Biochemist: The target is a polyketide cyclase from Actinomycetes: MAAIVSNIEIARPPDEVFAYVTDPSRFAEWQDDVVRAEAAGPPVVGSRFTTTRRIGGVERTMTQEVTESSPPRRWAVHGVDGPIRPNVTINVEPLDDGARSRVTFALDFEGHGLGAALVPMVRGMAAKGAPASYRNLKERLETKTS

The starting minibinder is: DDDEQAMKDLKAMFMSPEMQLSPAKVLKGVEALSKIQYKTASPKAKKKNSKDIKKMNSILKRNSKLSKKGKLTKKQVIDALDFLIDLYRKYKQ

The predicted pose of the binder on its target:
């Protein structure tokens, strides 16, 4: 099953965009379903962080591990626990000589045990919900006063 | 337990009004979960719980017929999923 790929353009330099979008402590600011996220250290390869998301009135906590980090261009994480584990890639490309950025999100899911039965449904829900988060990200970064 | 969590996650997603999941779509998820659960259960667990397995299959068959007629309700799917979770817990006893 192919990854769900989306892109947006943000009127901010790549360094600024990358630093914000890859900081787990900021996820709740632009992802509506994130209640909190916790990381012990900087988001470098091998580091882990948790996210707590609200689904249907209940909170679910997931652990993710950073698998790639090449600031300001590329960041990737994968879920390491739970029945449905995301694989997320973020690429940031410079536009207009670095005055603006194109951000590409690639999202995929791996099912474990009974979780394999739910992957198609979870993919569908993610594809439906992700555009709102990307709009929030763009709006938040673009309303910032420099 | 990842497997029990998967069934609880499906229930939580279905209960969320923002997700607008149809009973028919969730029923397909319950059917898939039931199939994998049965395939992986030990022969001893299957024999011990044979009455509940028959009831689970009957519930799924009835709900599938209702779905084809456009008469499947959210409550019927939640009840089926709750039964499946209870059966899973019995397999582990």
């Amino acid at each position: 099953m192919a990854a769900i790929v989306s892109n947006i353009e943000i009127a901010r330099p790549p360094d600024e965009v990358f630093a914000y979008v890859t900081d787990p402590s900021r996820f709740a600011e632009w992802q509506d379903d994130v209640v909190r996220a916790e990381a012990a250290g900087p988001p470098v390869v091998g580091s882990r962080f948790t996210t707590t998301r609200r689904i249907g009135g209940v909170e679910r906590t997931m652990t993710q591990e950073v698998t790639e980090s090449s600031p300001p261009r590329r960041w990737a994480v994968h879920g390491v626990d739970g029945p449905i584990r995301p694989n997320v890639t973020i690429n940031v490309e410079p536009l207009d000589d670095g005055a603006r950025s194109r951000v590409t999100f690639a999202l995929d899911f791996e099912g474990h045990g009974l979780g394999a039965a739910l992957v198609p449904m979870v993919r569908g829900m993610a594809a439906k919900g992700a555009p709102a988060s990307y709009r929030n990200l763009k709006e938040r970064l673009e309303t910032k006063t420099s | 337990d990842d497997d029990e969590q998967a069934m609880k996650d499906l229930k939580a997603m279905f209960m969320s009004p923002e997700m607008q999941l149809s009973p028919a779509k969730v029923l397909k998820g319950v059917e898939a979960l039931s199939k994998i659960q049965y395939k992986t259960a030990s022969p001893k667990a299957k024999k011990k719980n044979s009455k509940d397995i028959k009831k689970m299959n009957s519930i799924l068959k009835r709900n599938s017929k209702l779905s084809k007629k456009g008469k499947l309700t959210k409550k019927q799917v939640i009840d089926a999923l709750d039964f499946l979770i209870d059966l899973y817990r019995k397999y582990k006893q």

Structural biologist: Every structure and outcome here is computed rather than measured.

Biochemist: Tag the candidate changing binder Leu10 to Trp and Ala12 to Phe: better, worse or tie?

Structural biologist: Worse, by prediction. In helix 1, Trp10 keeps leucine's contacts with target Leu118 and Met121, while Phe12 trades target Ile55 for Gly57 and Val58. Binder Gln5 and Ala6 lose contacts too, so the combined bulk may shift the helix.

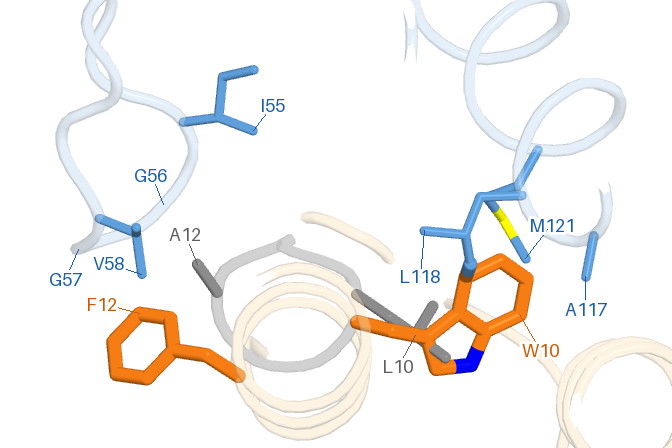
Leu10 to Trp and Ala12 to Phe near target Ile55, Val58 and Leu118, with old side chains gray, new ones orange and target residues blue. In every panel, a dashed line is a polar contact in that particular model; the text goes by what most predictions agree on, which may be fewer bonds.

Biochemist: In what direction, if any, would Asp2 to Val move binding?

Structural biologist: Predicted binding stays put, so the starting design remains the incumbent. Valine still rests against target Gly82 and Pro83 but loses the salt bridge to Arg85, suggesting that bridge is dispensable here.

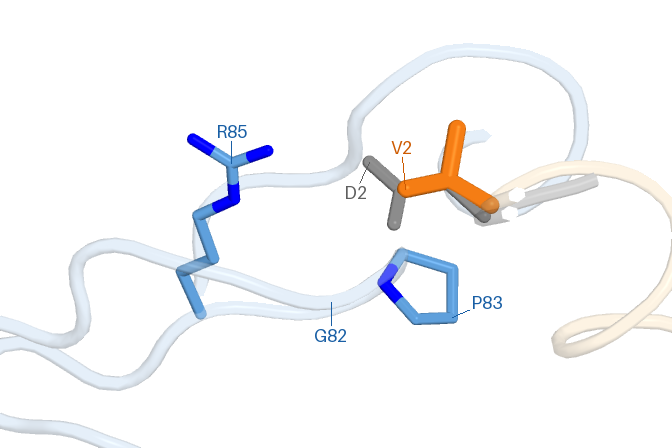
Asp2 to Val beside target Gly82, Pro83 and Arg85.

Biochemist: Would Asp2 to Glu with Met19 to Tyr outcompete the incumbent?

Structural biologist: Yes, it is predicted to, and both changes carry forward. The longer glutamate keeps the bridge to target Arg85 and leaves Pro83, but hydrogen-bonds to Gly82's backbone. Loop residue Tyr19 meets target Met125, as methionine does. Neither change can take sole credit.

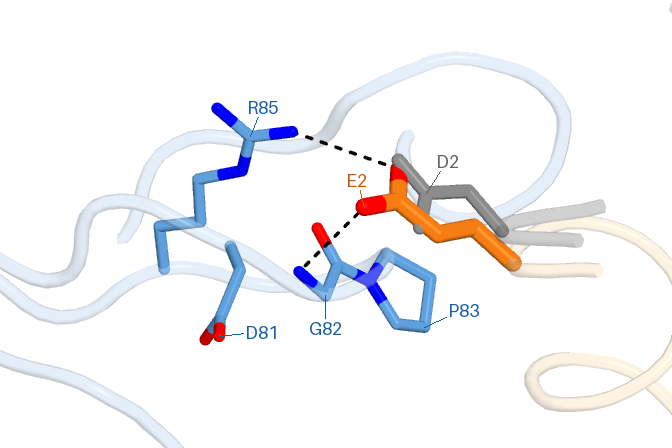
Asp2 to Glu beside target Gly82 and Arg85.

Biochemist: Better, worse or tie for Glu2 to Asp with Ala6 to Thr?

Structural biologist: Worse, as modelled. Asp2 has no stable contact, and Thr6, in helix 1, exchanges target Pro83 for Leu118 while keeping Leu114. Its branched side chain may displace the helix's start, though the changes aren't separated.

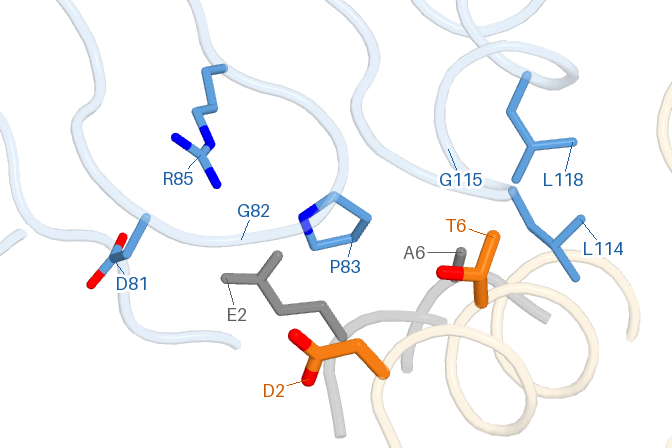
Glu2 to Asp and Ala6 to Thr near target Pro83, Arg85 and Leu118.

Biochemist: Which way would Lys25 to Glu move binding?

Structural biologist: Downward, in the prediction. Lys25, in helix 2, lies against target Met121, which glutamate hardly reaches. Lysine's longer hydrocarbon stem may suit methionine better.

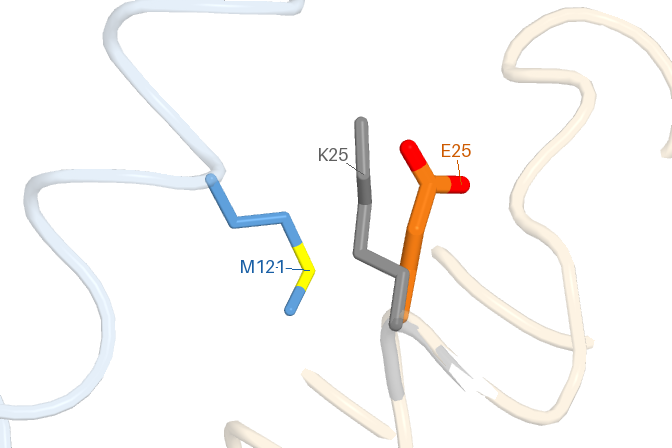
Lys25 to Glu beside target Met121.

Biochemist: Would Met13 to Phe beat the incumbent?

Structural biologist: Plausibly not; the predictions look evenly matched. From helix 1, phenylalanine keeps target Ile55 and Met125 and adds Val122. This hydrophobic patch seems to accept either side chain, and Met13 stays.

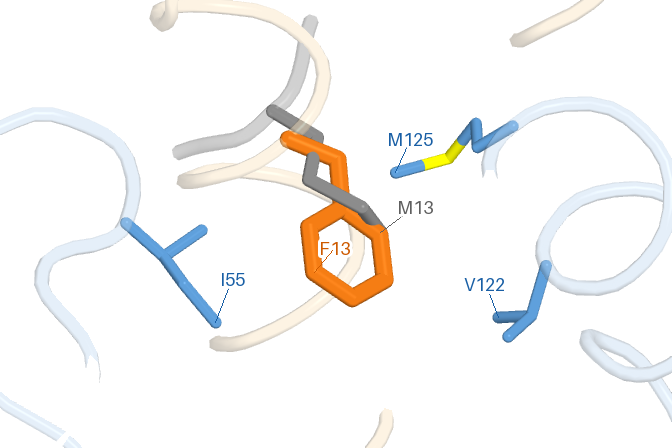
Met13 to Phe among target Ile55, Val122 and Met125.

Biochemist: How would you tag Leu10 to Trp alone?

Structural biologist: Far worse, by prediction. Both residues contact target Leu118 and Met121, but binder Ala32 now loses target Ala117. The large ring may wedge helix 2 away.

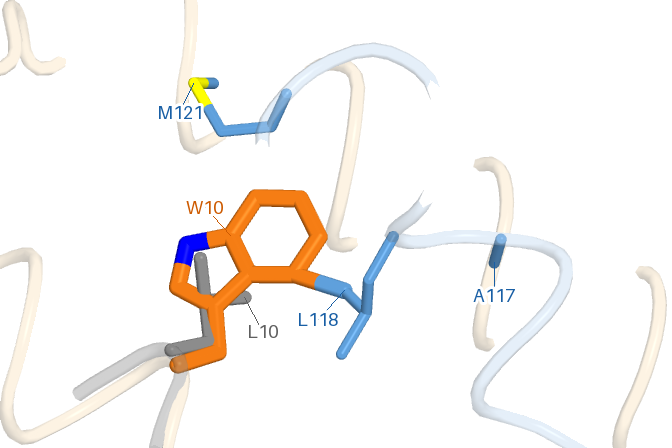
Leu10 to Trp near target Ala117, Leu118 and Met121.

Biochemist: Where would Val26 to Trp send binding?

Structural biologist: Sharply downward, as computed. Valine, in helix 2, only grazes target Met121; tryptophan engages Met121 and Met125, yet binder Glu2 loses its hydrogen bond to target Gly82. Accommodating the ring perhaps disturbs the fit elsewhere.

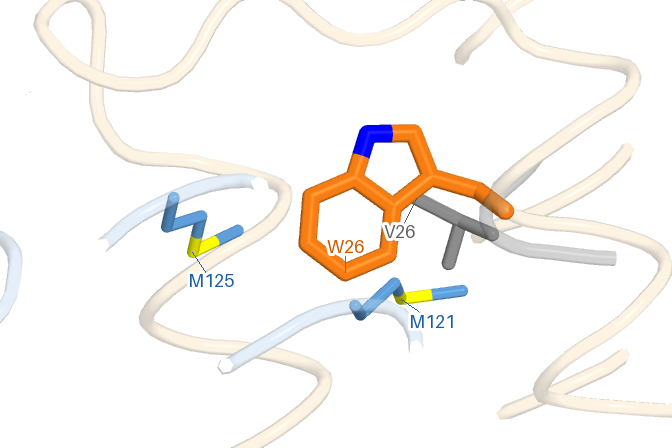
Val26 to Trp beside target Met121 and Met125.

Biochemist: Would Glu2 to Asn with Asp3 to Gln outcompete the incumbent?

Structural biologist: No, it is expected to lose. Asn2 still touches target Gly82 but forfeits that hydrogen bond and the Arg85 bridge. Gln3 preserves the bond to target Leu114's backbone and adds Gly113. The contacts point toward position 2, without isolating it.

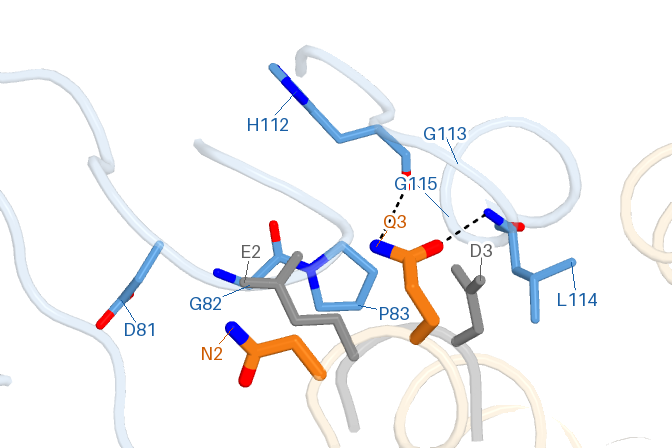
Glu2 to Asn and Asp3 to Gln near target Gly82, Gly113 and Leu114.

Biochemist: Better, worse or tie for Leu21 to Tyr with Gln37 to Arg?

Structural biologist: Worse, in the model. Loop residue Tyr21 gains a hydrogen bond to target Met121's backbone but gives up Met125, possibly a poor trade. Position 37, in helix 2, only skims target Leu114 either way.

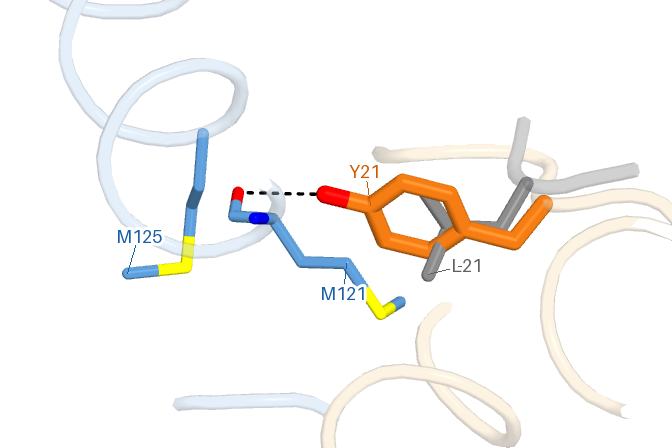
Leu21 to Tyr beside target Met121 and Met125.

Biochemist: Which way would Tyr19 to Leu with Tyr88 to His move binding?

Structural biologist: Neither way, by prediction, so the incumbent stays. Leu19 maintains contact with target Met125, while His88, in helix 4, largely loses tyrosine's contact with target Leu114. The changes could be neutral or cancel out.

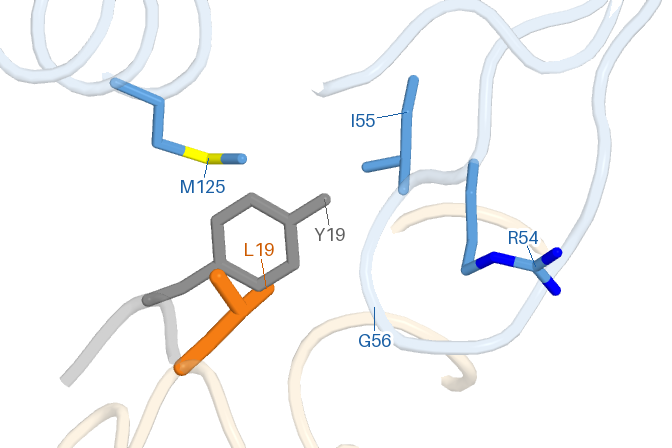
Tyr19 to Leu near target Gly56 and Met125.

Biochemist: Would Asp3 to Ile with Lys8 to Met beat the incumbent?

Structural biologist: No, it is predicted to lose heavily, and the binder cannot be placed reliably. Isoleucine's side chain cannot reproduce Asp3's hydrogen bond to target Leu114. That may matter more than replacing Lys8, which only brushes target Arg60 from helix 1.

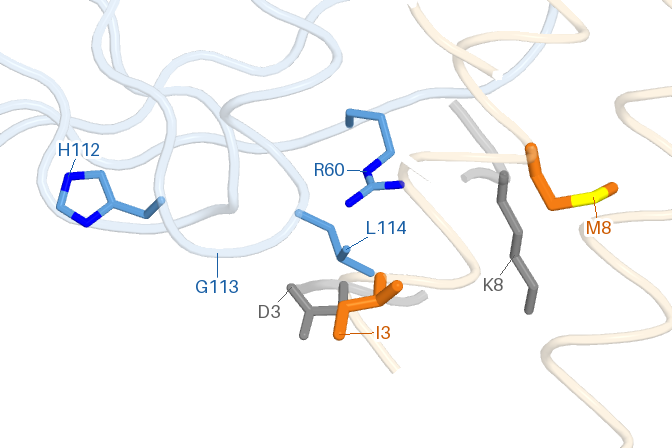
Asp3 to Ile and Lys8 to Met near target Arg60 and Leu114.

Biochemist: Your tag for Asp3 to Phe with Asp9 to Gln?

Structural biologist: Far worse, as predicted, again without a trustworthy placement. This candidate removes the helix 1 carboxylates that bond to target Leu114's backbone and pair with Arg60. Either loss could be responsible.

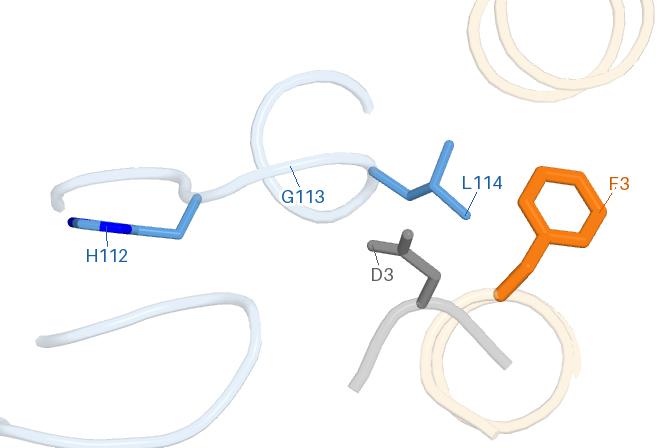
Asp3 to Phe near target His112, Gly113 and Leu114.

Biochemist: In what direction would Ala6 to Ile move binding?

Structural biologist: Downward, as modelled. Isoleucine keeps target Pro83 and Leu114 and adds Leu118, but binder Glu2 loses target Gly82 and Arg85. As with threonine, extra bulk here may lift the helix's start away.

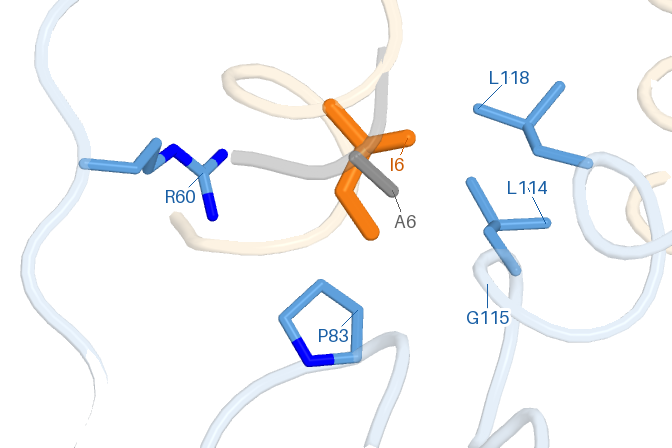
Ala6 to Ile among target Pro83, Leu114 and Leu118.

Biochemist: Would Ser16 to Arg with Leu21 to Lys outcompete the incumbent?

Structural biologist: No, the predicted loss is large. Ser16, in the loop, scarcely meets target Gly56, whereas arginine reaches Met125. Lys21 loses leucine's hold on target Met121 and Met125. Charged side chains probably suit this greasy patch poorly.

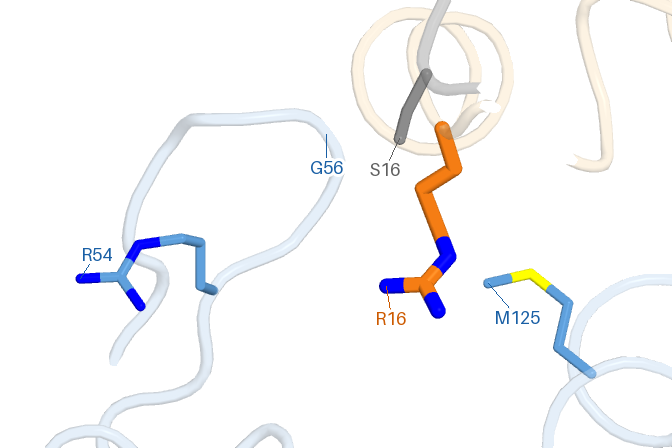
Ser16 to Arg near target Arg54, Gly56 and Met125.

Biochemist: Better, worse or tie for Ile36 to Leu?

Structural biologist: Better, by prediction, making this the incumbent. In helix 2, leucine keeps target Leu114 but drops Ala117. Binder Glu2 gains target Pro83 and binder Gln37 gains target Leu114, while binder Ala6 and Leu21 shed contacts. Moving the side chain's branch may let the helices settle differently.

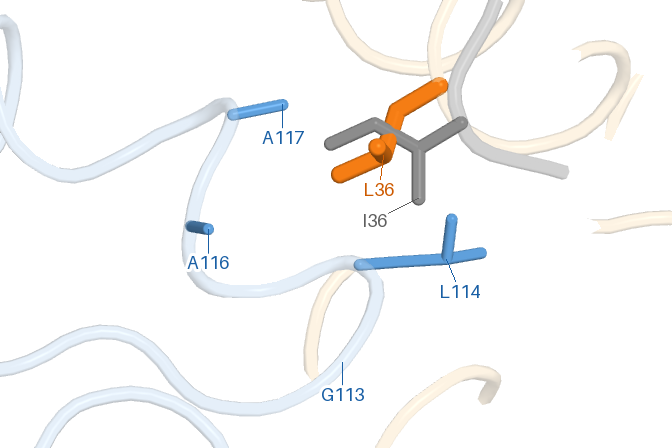
Ile36 to Leu beside target Leu114 and Ala117.

Biochemist: Where would Tyr88 to Asn move binding?

Structural biologist: Upward, as computed, and the change is kept. Asparagine largely withdraws from target Leu114, while binder Leu36 gains target Ala117. Removing the ring might give helix 2 room, but histidine also withdraws in a candidate that ties, so withdrawal alone is no clear explanation.

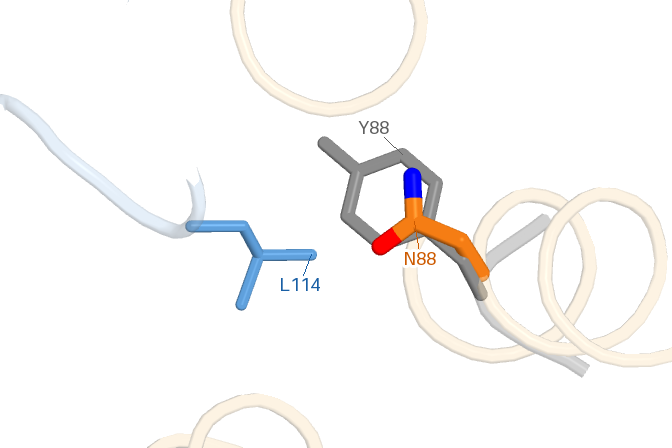
Tyr88 to Asn near target Leu114.

Biochemist: Would Gln37 to Ala beat the incumbent?

Structural biologist: Plausibly not; they are predicted to be about level, so Gln37 stays. Alanine still touches target Leu114. Binder Gln20 gains a hydrogen bond to target Lys128 while binder Leu36 loses target Ala117, perhaps offsetting it.

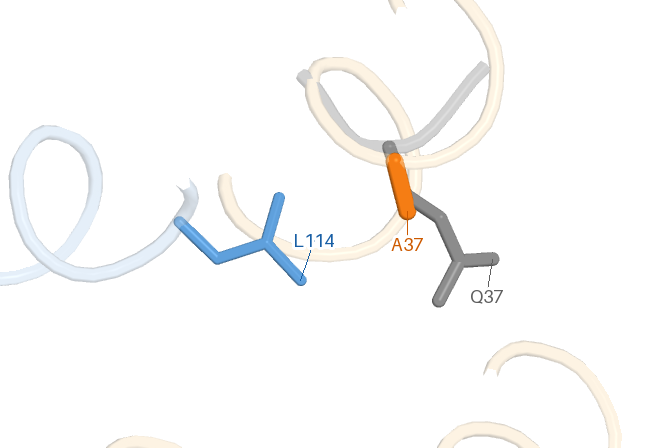
Gln37 to Ala beside target Leu114.

Biochemist: Which candidate is best overall?

Structural biologist: The one carrying Asp2 to Glu, Met19 to Tyr, Ile36 to Leu and Tyr88 to Asn. It is predicted to be far better than the start, with a confidently modelled interface: DEDEQAMKDLKAMFMSPEYQLSPAKVLKGVEALSKLQYKTASPKAKKKNSKDIKKMNSILKRNSKLSKKGKLTKKQVIDALDFLIDLNRKYKQ

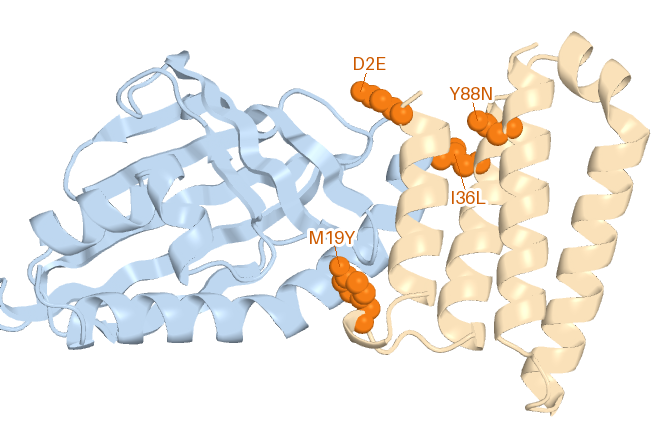
The final complex, with target pale blue, binder pale orange and side chains differing from the start as orange spheres.

Biochemist: What does this target want from a binder?

Structural biologist: The predictions favor a hydrophobic center bordered by acidic side chains. Binder Met7, Leu10, Leu33 and Leu36 cover the target's Leu114, Ala117, Leu118 and Met121. Binder Met13 and Tyr19 meet target Met125, with phenylalanine tolerated at 13.

Around them, binder Glu2, Asp9 and Glu18 pair with target Arg85, Arg60 and Arg54 respectively, although the charge at position 2 seems optional in the starting design. Binder Glu2, Asp3 and Tyr19 hydrogen-bond to the target backbone at Gly82, Leu114 and Gly56.

On the binder, the predictions favor a small residue at 6, leucine at 36 and asparagine over tyrosine at 88. They disfavor tryptophan at 10 or 26 and glutamate at 25. Paired changes also caution, less conclusively, against hydrophobic residues at 3 and replacing Asp9 or Leu21. Avoid bulk that gains local contact at the expense of the wider fit.